Changes to a minibinder against an Asticcacaulis dehydratase domain

The target was the dihydroxy-acid/6-phosphogluconate dehydratase C-terminal domain-containing protein from Asticcacaulis: MTQFTQIHCQTATTASAGFAILHGSLAPEGCVVKLDGFTVDVFDGPARVFGSTRDALDGIARGRIRACDIVIIRQDGSEITAAGLQSVADALEDADIERVTVLTDARTTGSESGAIIGQVAPGAQARGPIAYVNDDDIIHIDIAARRIDVFADIDLRRATKAQKPGKITFGAGALEKYARMVTSVTNDGLL

The starting binder was a helical protein of 64 residues: MSEEERARLYRDLLYSFFNQVYQILREEFGIDPEELFELRDRIFERIEEEFKGYSVEEMEKLFQ

Modelled complex:
């Protein structure tokens, strides 16, 4: 019988001692999840990409991070330390931003607080998929199935784009038209 | 560009469009992330259907 865990970023707990290894399009060689940091084990979130913990802290202070975001901190030249990761976790808690996952290619100690996924492999310096994630890419995390995937063709981006590919941005009119249409279909026109 | 490369580019454009619609739904229509997670497959399927038959070039006209 399949456990039904999809309802919202709710507080239903799957927390347990230990670690899990996830694989998927974002981490083909694996990443490490400390299980006690997660109260929901299947969820989506948009990526918010930073090249350092300092940049992530600035993003939090400027109000760029919202609940359920996936904060990606990848090593684009700056070393990411355990102290830096802890500072990001503290800042998210201080700002009362719930259910944010911090995802990094840096090594983690396992003693960091909060919802952290570390050691995403291959890392950005090795031209792993994490190097080609853009802001707003939807990340899907399924801890029970051991999956971590991104709604993007990472291999295509790597083959055709430099480390800093241009963000593909659709016109506001087209986006608003389809957003309105979608809300009409999904909610009987009440949204 | 090969047919395989065109098909992959088309798919990645669908993802990019979906991801940006997702943000508008959250930011401007105020839809909770939990509800968006529940509706994701339906939203993506609807977008996929709207672009059924579009070429890569036709989709690219929607870019800025």
């Amino acid at each position: 019988m399949t456990q039904f865990t999809q309802i919202h970023c709710q507080t239903a707990t799957t927390a347990s001692a230990g670690f899990a290894i996830l694989h998927g399009s974002l981490a083909p060689e694996g990443c490490v999840v400390k299980l006690d940091g997660f109260t929901v084990d299947v969820f989506d979130g948009p990526a918010r990409v930073f090249g350092s913990t300092r940049d992530a802290l600035d993003g939090i202070a400027r109000g760029r991070i919202r609940a359920c975001d996936i904060v990606i901190i990848r090593q684009d030249g700056s070393e990411i330390t355990a102290a830096g990761l802890q500072s990001v976790a503290d800042a998210l808690e201080d700002a009362d931003i719930e259910r944010v996952t911090v995802l990094t290619d840096a090594r983690t100690t396992g003693s960091e607080s909060g919802a952290i996924i570390g050691q995403v492999a291959p890392g950005a310096q090795a031209r792993g998929p994490i190097a080609y994630v853009n802001d707003d890419d939807i990340i899907h995390i399924d801890i029970a199935a051991r999956r971590i995937d991104v709604f993007a063709d990472i291999d295509l981006r790597r083959a055709t784009k430099a480390q800093k590919p241009g963000k593909i941005t659709f016109g506001a009119g087209a986006l608003e038209k389809y957003a309105r249409m979608v809300t009409s279909v999904t909610n009987d026109g009440l949204l | 560009m090969s047919e395989e490369e065109r098909a992959r580019l088309y798919r990645d454009l669908l993802y990019s469009f979906f991801n940006q619609v997702y943000q508008i739904l959250r930011e401007e229509f105020g839809i909770d992330p939990e509800e968006l997670f529940e509706l994701r497959d339906r939203i993506f399927e609807r977008i996929e259907e709207e672009f059924k038959g579009y070429s890569v070039e036709e989709m690219e006209k929607l870019f800025q």

The site on the target spanned strand residues V42–P46, D136–I138 and H140, helical stretches at D155–R157 and L175–T186, and loops around R66–D69, R99, F151–D153 and P165–F170. It mixed hydrophobic patches with charged groups, and the binder met it mainly with helices 1 and 2. All structures and binding effects were predicted from computer models, and none was measured. Each round altered the incumbent, the best design up to that point.

Round 1. E38L+L39S made for a worse predicted binder. Neither helix 2 residue had held a steady target contact, and the variant could not be placed on the target with confidence. The contacts did not explain the loss, although trading leucine for serine may have weakened the helix or its packing. The starting design remained the incumbent.

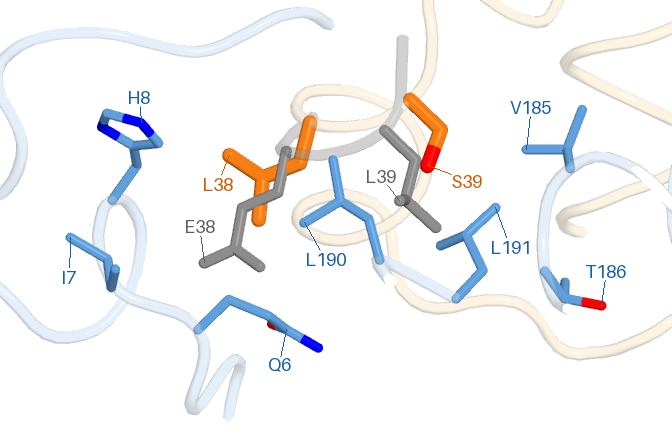
E38L+L39S near target residues I7, V185 and L190, with old side chains in gray, new ones in orange and target residues in blue. Dashes in these pictures mark polar contacts in a single prediction; the text follows the consensus of the predictions, so the two can differ.

Round 2. Next to the incumbent, the D32S+E34D variant was predicted to bind better. Binder loop position 32 had no steady target contact before or after. At the start of helix 2, D34 kept the salt bridge that E34 had made with target R99, so the shorter acid still reached its partner. The contacts showed no clear source for the gain. Both changes were carried forward.

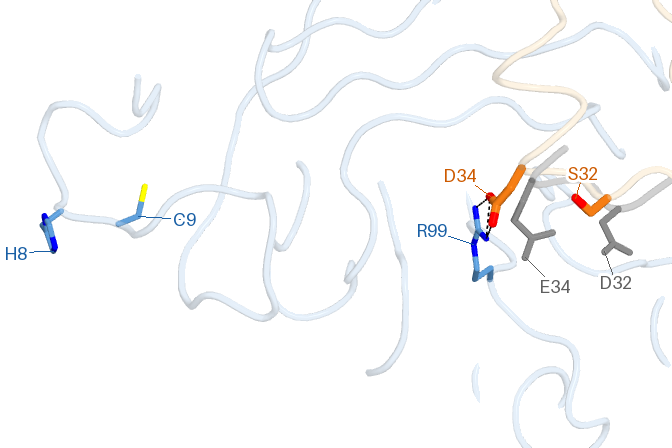
D32S+E34D with target residues H8, C9 and R99.

Round 3. What D12A+I24T did to predicted binding was improve it. In helix 1, D12 had formed a salt bridge with target R157 and a hydrogen bond to the backbone of target D153, while resting against D153 and L156. A12 only grazed L156. T24 touched target L175 as well as A179, its predecessor's contact. Removing an acid beside D153 may have offset the lost polar bonds, but neither change was tested alone. Both were kept.

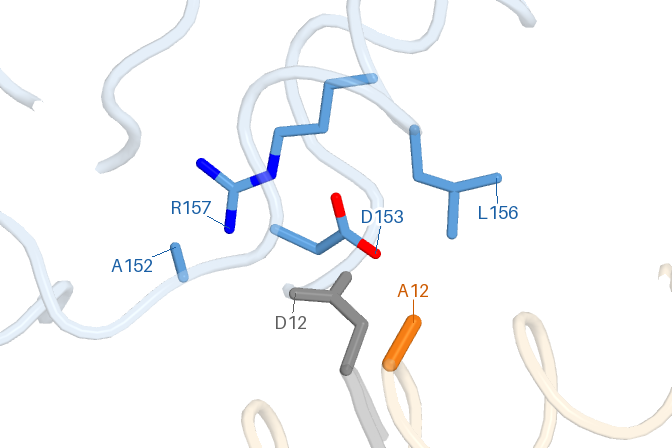
D12A with target residues A152, D153, L156 and R157.

Round 4. With the incumbent as reference, Q23V came out better in predicted binding. Both side chains at this helix 1 position lay against target P46 and D136. Valine probably suited the proline ring, covering it without confining a flexible polar amide. Nearby, binder F18 and N19 gained contacts with target I138 and D137, respectively, while binder F17 lost its contacts with target F170, A174 and L175. The change was kept.

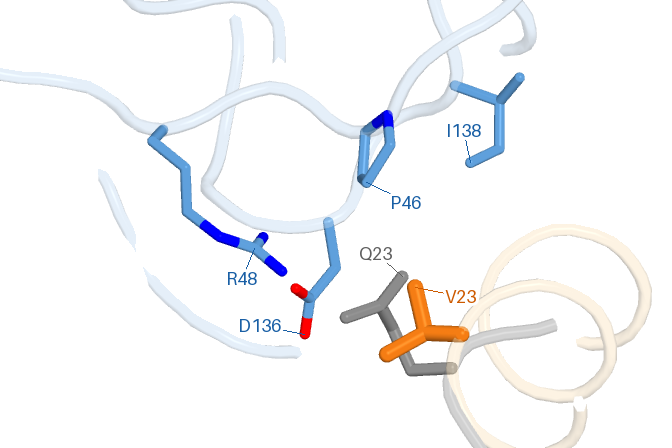
Q23V with target residues P46, R48, D136 and I138.

Round 5. R8K+I47T, applied to the incumbent, yielded a far looser binder in the model. R8 in helix 1 had formed salt bridges with target D153 and D155 and leaned on L156, whereas K8 only brushed D153 and L156. In helix 2, T47 lost the contact that I47 had made with target M181, and the pose shifted. Lysine kept the charge but lacked the broad guanidinium group that can span neighboring acids, and threonine offered less nonpolar surface. Either could have been responsible, and both were discarded.

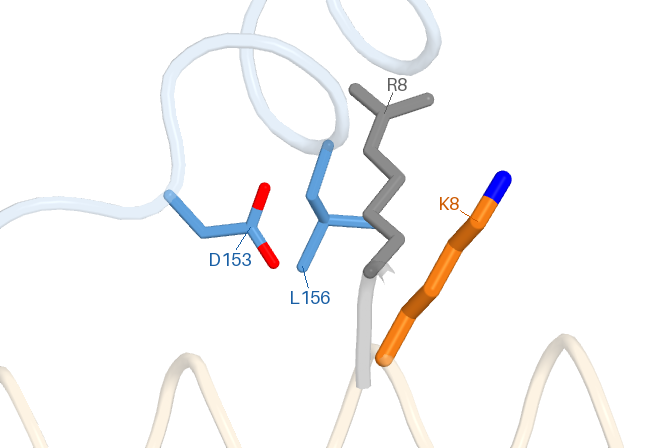
R8K with target residues D153 and L156, the old binder laid onto the new pose.

Round 6. Once F37A+R46K was in the sequence, predicted affinity was far lower. F37 in helix 2 had covered target strand residues V42, F43 and D44, while A37 scarcely reached D44. Binder R46 had hydrogen-bonded to target S184 and paired with D188, but K46 only lay against L190. The pose also moved. Losing the aromatic cover, the polar network or both plausibly caused the drop, and the incumbent stood.

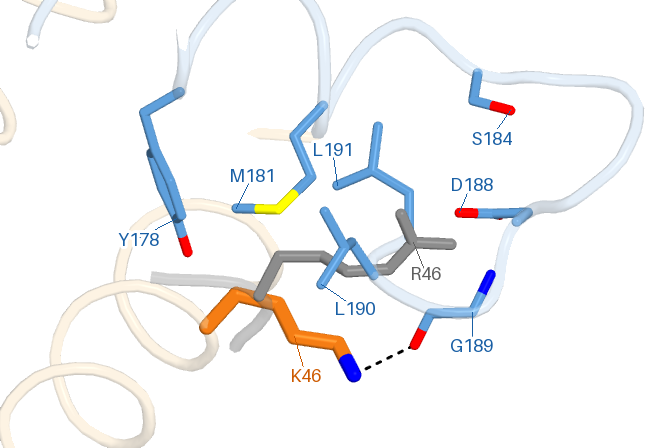
R46K with target residues M181, S184, D188 and L190.

Round 7. F29Y+L62Q made for a far worse predicted binder. F29, at the end of helix 1, had rested on target V182, and L62 in helix 3 had lightly touched target G173 and A174. The variant gave no reliable pose. Both changes put polar groups on nonpolar side chains, which may have been costly at the interface or within the binder. Neither was kept.

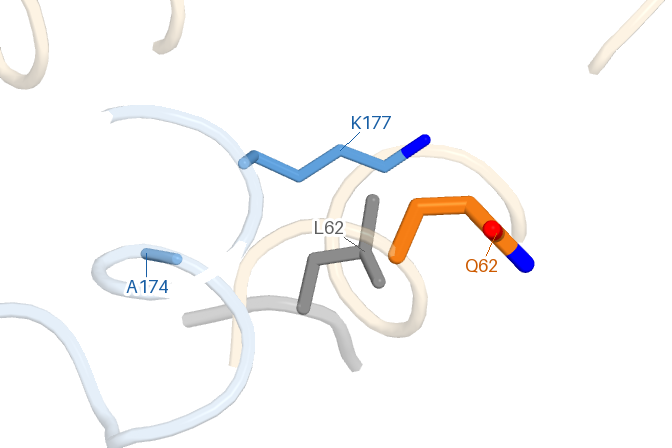
L62Q with target residues A174 and K177, the variant laid onto the earlier design's pose.

Round 8. Next to the incumbent, the L25F variant was predicted to bind worse. L25 in helix 1 had touched target V182, and F25 reached both V182 and A179. However, binder F29 moved from V182 to A179, binder R46 lost its salt bridge with target D188, and binder I47 left target M181. The larger ring apparently gained local contact by displacing its neighbors along the target helix. Leucine was retained.

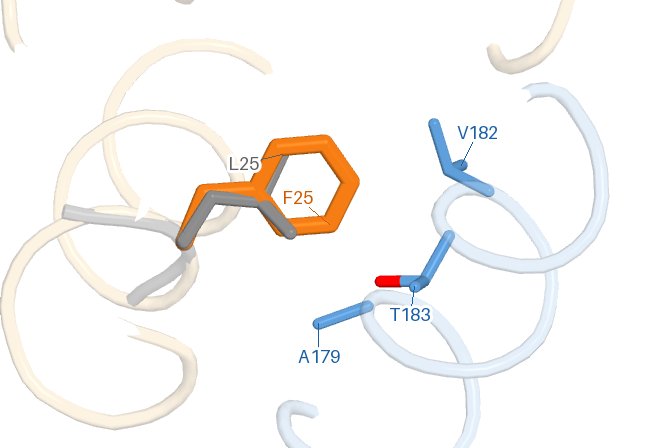
L25F with target residues A179, V182 and T183.

Round 9. The effect of E50D on predicted binding was to reduce it sharply. E50 in helix 2 had formed salt bridges with target K177 and R180 and lain against M181. With aspartate, no dependable pose emerged. The charge was the same, so the likely causes were shorter reach and aspartate's weaker preference for helices. The substitution that had been accommodated at position 34 was rejected here.

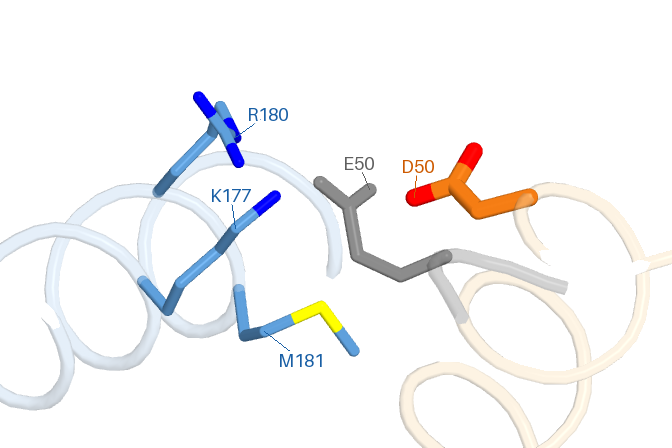
E50D with target residues K177, R180 and M181, the variant laid onto the earlier design's pose.

Round 10. Against the incumbent, N19W+I31M came out far worse in predicted binding. N19 in helix 1 had fitted against target D137 and I138 and hydrogen-bonded to the backbone of F151. Binder loop residue I31 had touched target L191. The variant's placement was uncertain. Tryptophan may have been too bulky to take over the small amide's role, though a contribution from methionine could not be excluded. Both changes were dropped.

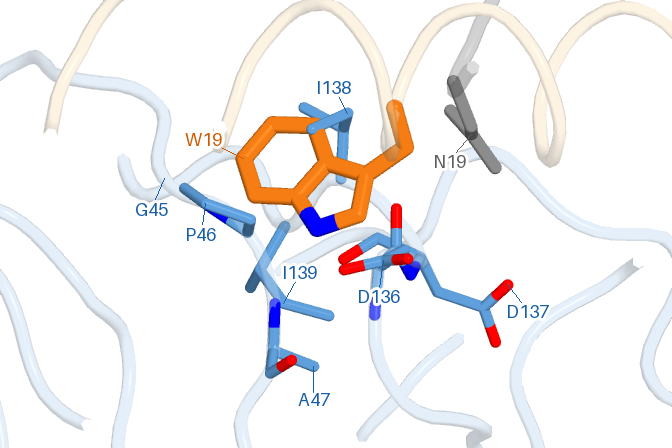
N19W with target residues P46, D136, D137 and I138, the variant laid onto the earlier design's pose.

Round 11. R8Q+Y22I yielded a far looser predicted binder. The changes removed the positive charge facing target D153 and D155 and the helix 1 aromatic ring that had lain on target D44 and I138. No trustworthy pose was obtained. The result was consistent with a need for arginine at position 8, but, as in round 5, a second change accompanied its replacement. The incumbent was retained.

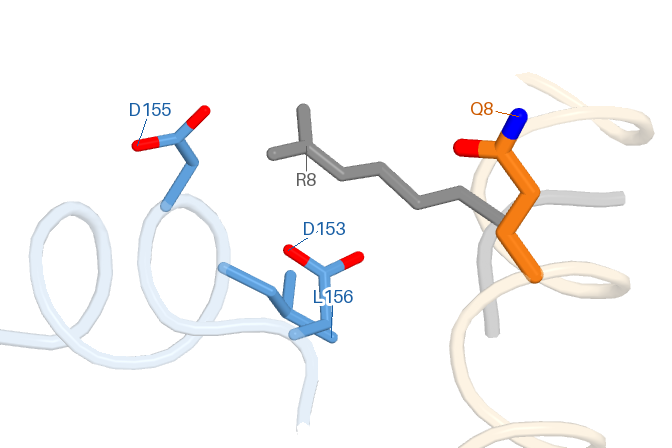
R8Q with target residues D153, D155 and L156, the variant laid onto the earlier design's pose.

Round 12. With Y22N+D34L in the sequence, predicted affinity was much lower. N22 still touched target I138 but no longer reached D44. L34 could not form the salt bridge with target R99 and found no other steady contact. Both replacements of Y22 had now fared badly, suggesting a role for its ring, although the lost acid offered another explanation here. Neither change was carried forward.

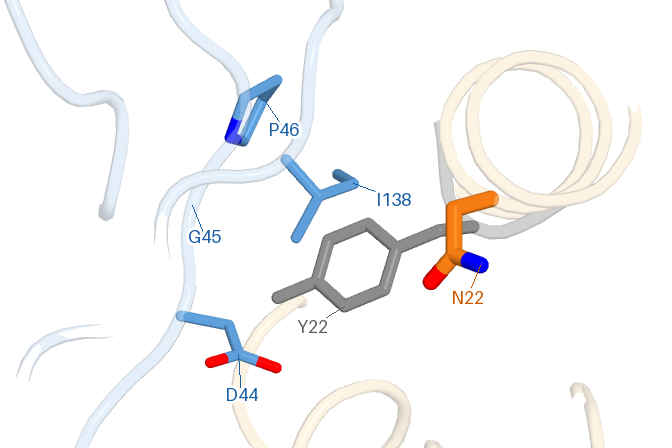
Y22N with target residues D44, G45, P46 and I138.

Round 13. E38N left predicted binding about unchanged. Neither side chain at this helix 2 position engaged the target steadily, which probably explained the tolerance. Contacts elsewhere rearranged without net benefit, with binder F29 moving from target V182 to A179. The incumbent kept E38.

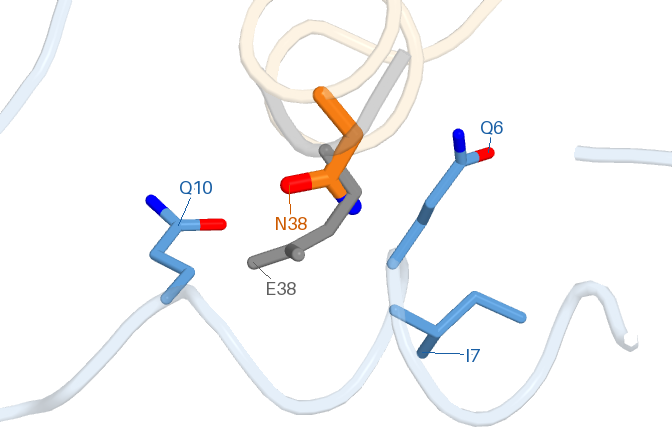
E38N with target residues Q6, I7 and Q10.

Round 14. Next to the incumbent, the S16D+F17Y variant was predicted to bind better. S16 in helix 1 had made no steady contact, whereas D16 formed a salt bridge with target R157 and touched P165, despite lying near the like-charged D137. F17 had rested on target Y178, but Y17 lay against I168 and F170. The pose shifted: binder V21 and T24 gained contact with target F170, while binder L25 and F29 left V182. The new charge pair and the packing around F170 may both have helped. The changes were kept together.

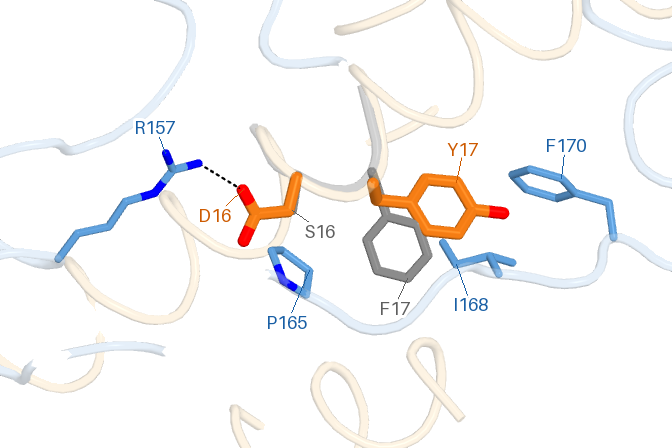
S16D+F17Y with target residues R157, P165, I168 and F170, the old binder laid onto the new pose.

Round 15. T24R did essentially nothing to predicted binding. Arginine lay against target F170 and L175 as threonine had, presumably through the nonpolar part of its side chain, and formed no salt bridge. Binder F29 gained contact with target E176, while binder V23, L39 and I43 lost contacts. T24 was retained.

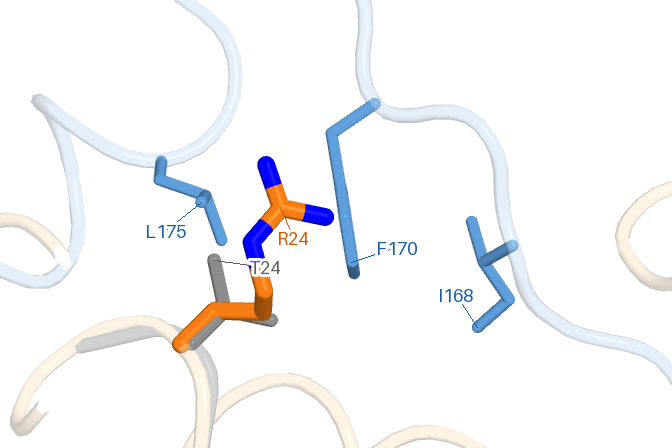
T24R with target residues I168, F170 and L175.

The best design overall came from round 14 and carried D12A+S16D+F17Y+Q23V+I24T+D32S+E34D. It had a confidently modelled interface and was predicted to bind far better than the starting design. Its sequence was: MSEEERARLYRALLYDYFNQVYVTLREEFGISPDELFELRDRIFERIEEEFKGYSVEEMEKLFQ

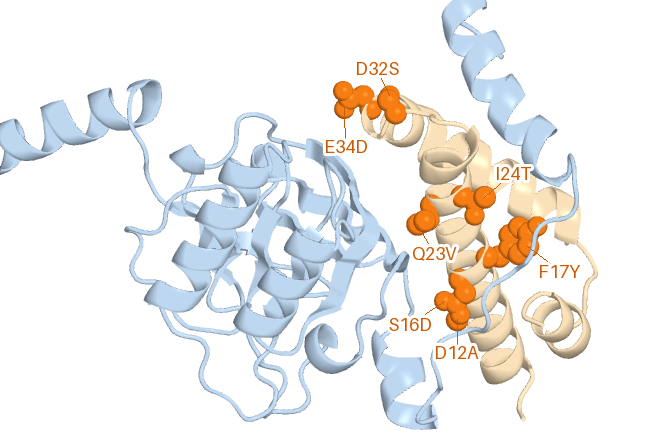
The final complex, with the target in pale blue, the binder in pale orange and side chains that differ from the start as orange spheres.

The predictions favored a binder that covered the target's hydrophobic patches with closely fitted side chains. On helix 1, Y17, V21, T24 and L25 lay across target I168, F170, L175 and Y178, while Y15, F18 and Y22 covered F151 and I138. Binder V23 suited target P46, and N19 and Q20 supplied amides for hydrogen bonds to the target backbone. On helix 2, F37 covered target V42–D44, and L39, I43 and I47 met the helix bearing Y178.

Around these patches, the favored design placed complementary charges: binder R8, R26 and R40 against target D153, D69 and D44, and binder D16, D34 and E50 against target R157, R99 and K177, respectively. Positions 24 and 38 each tolerated a further substitution. The clearest things to avoid, each tested alone, were a shorter acid at position 50 and an aromatic ring at 25. Paired changes also argued, less directly, against replacing R8, N19, Y22, F37 or R46, or making F29 and L62 more polar.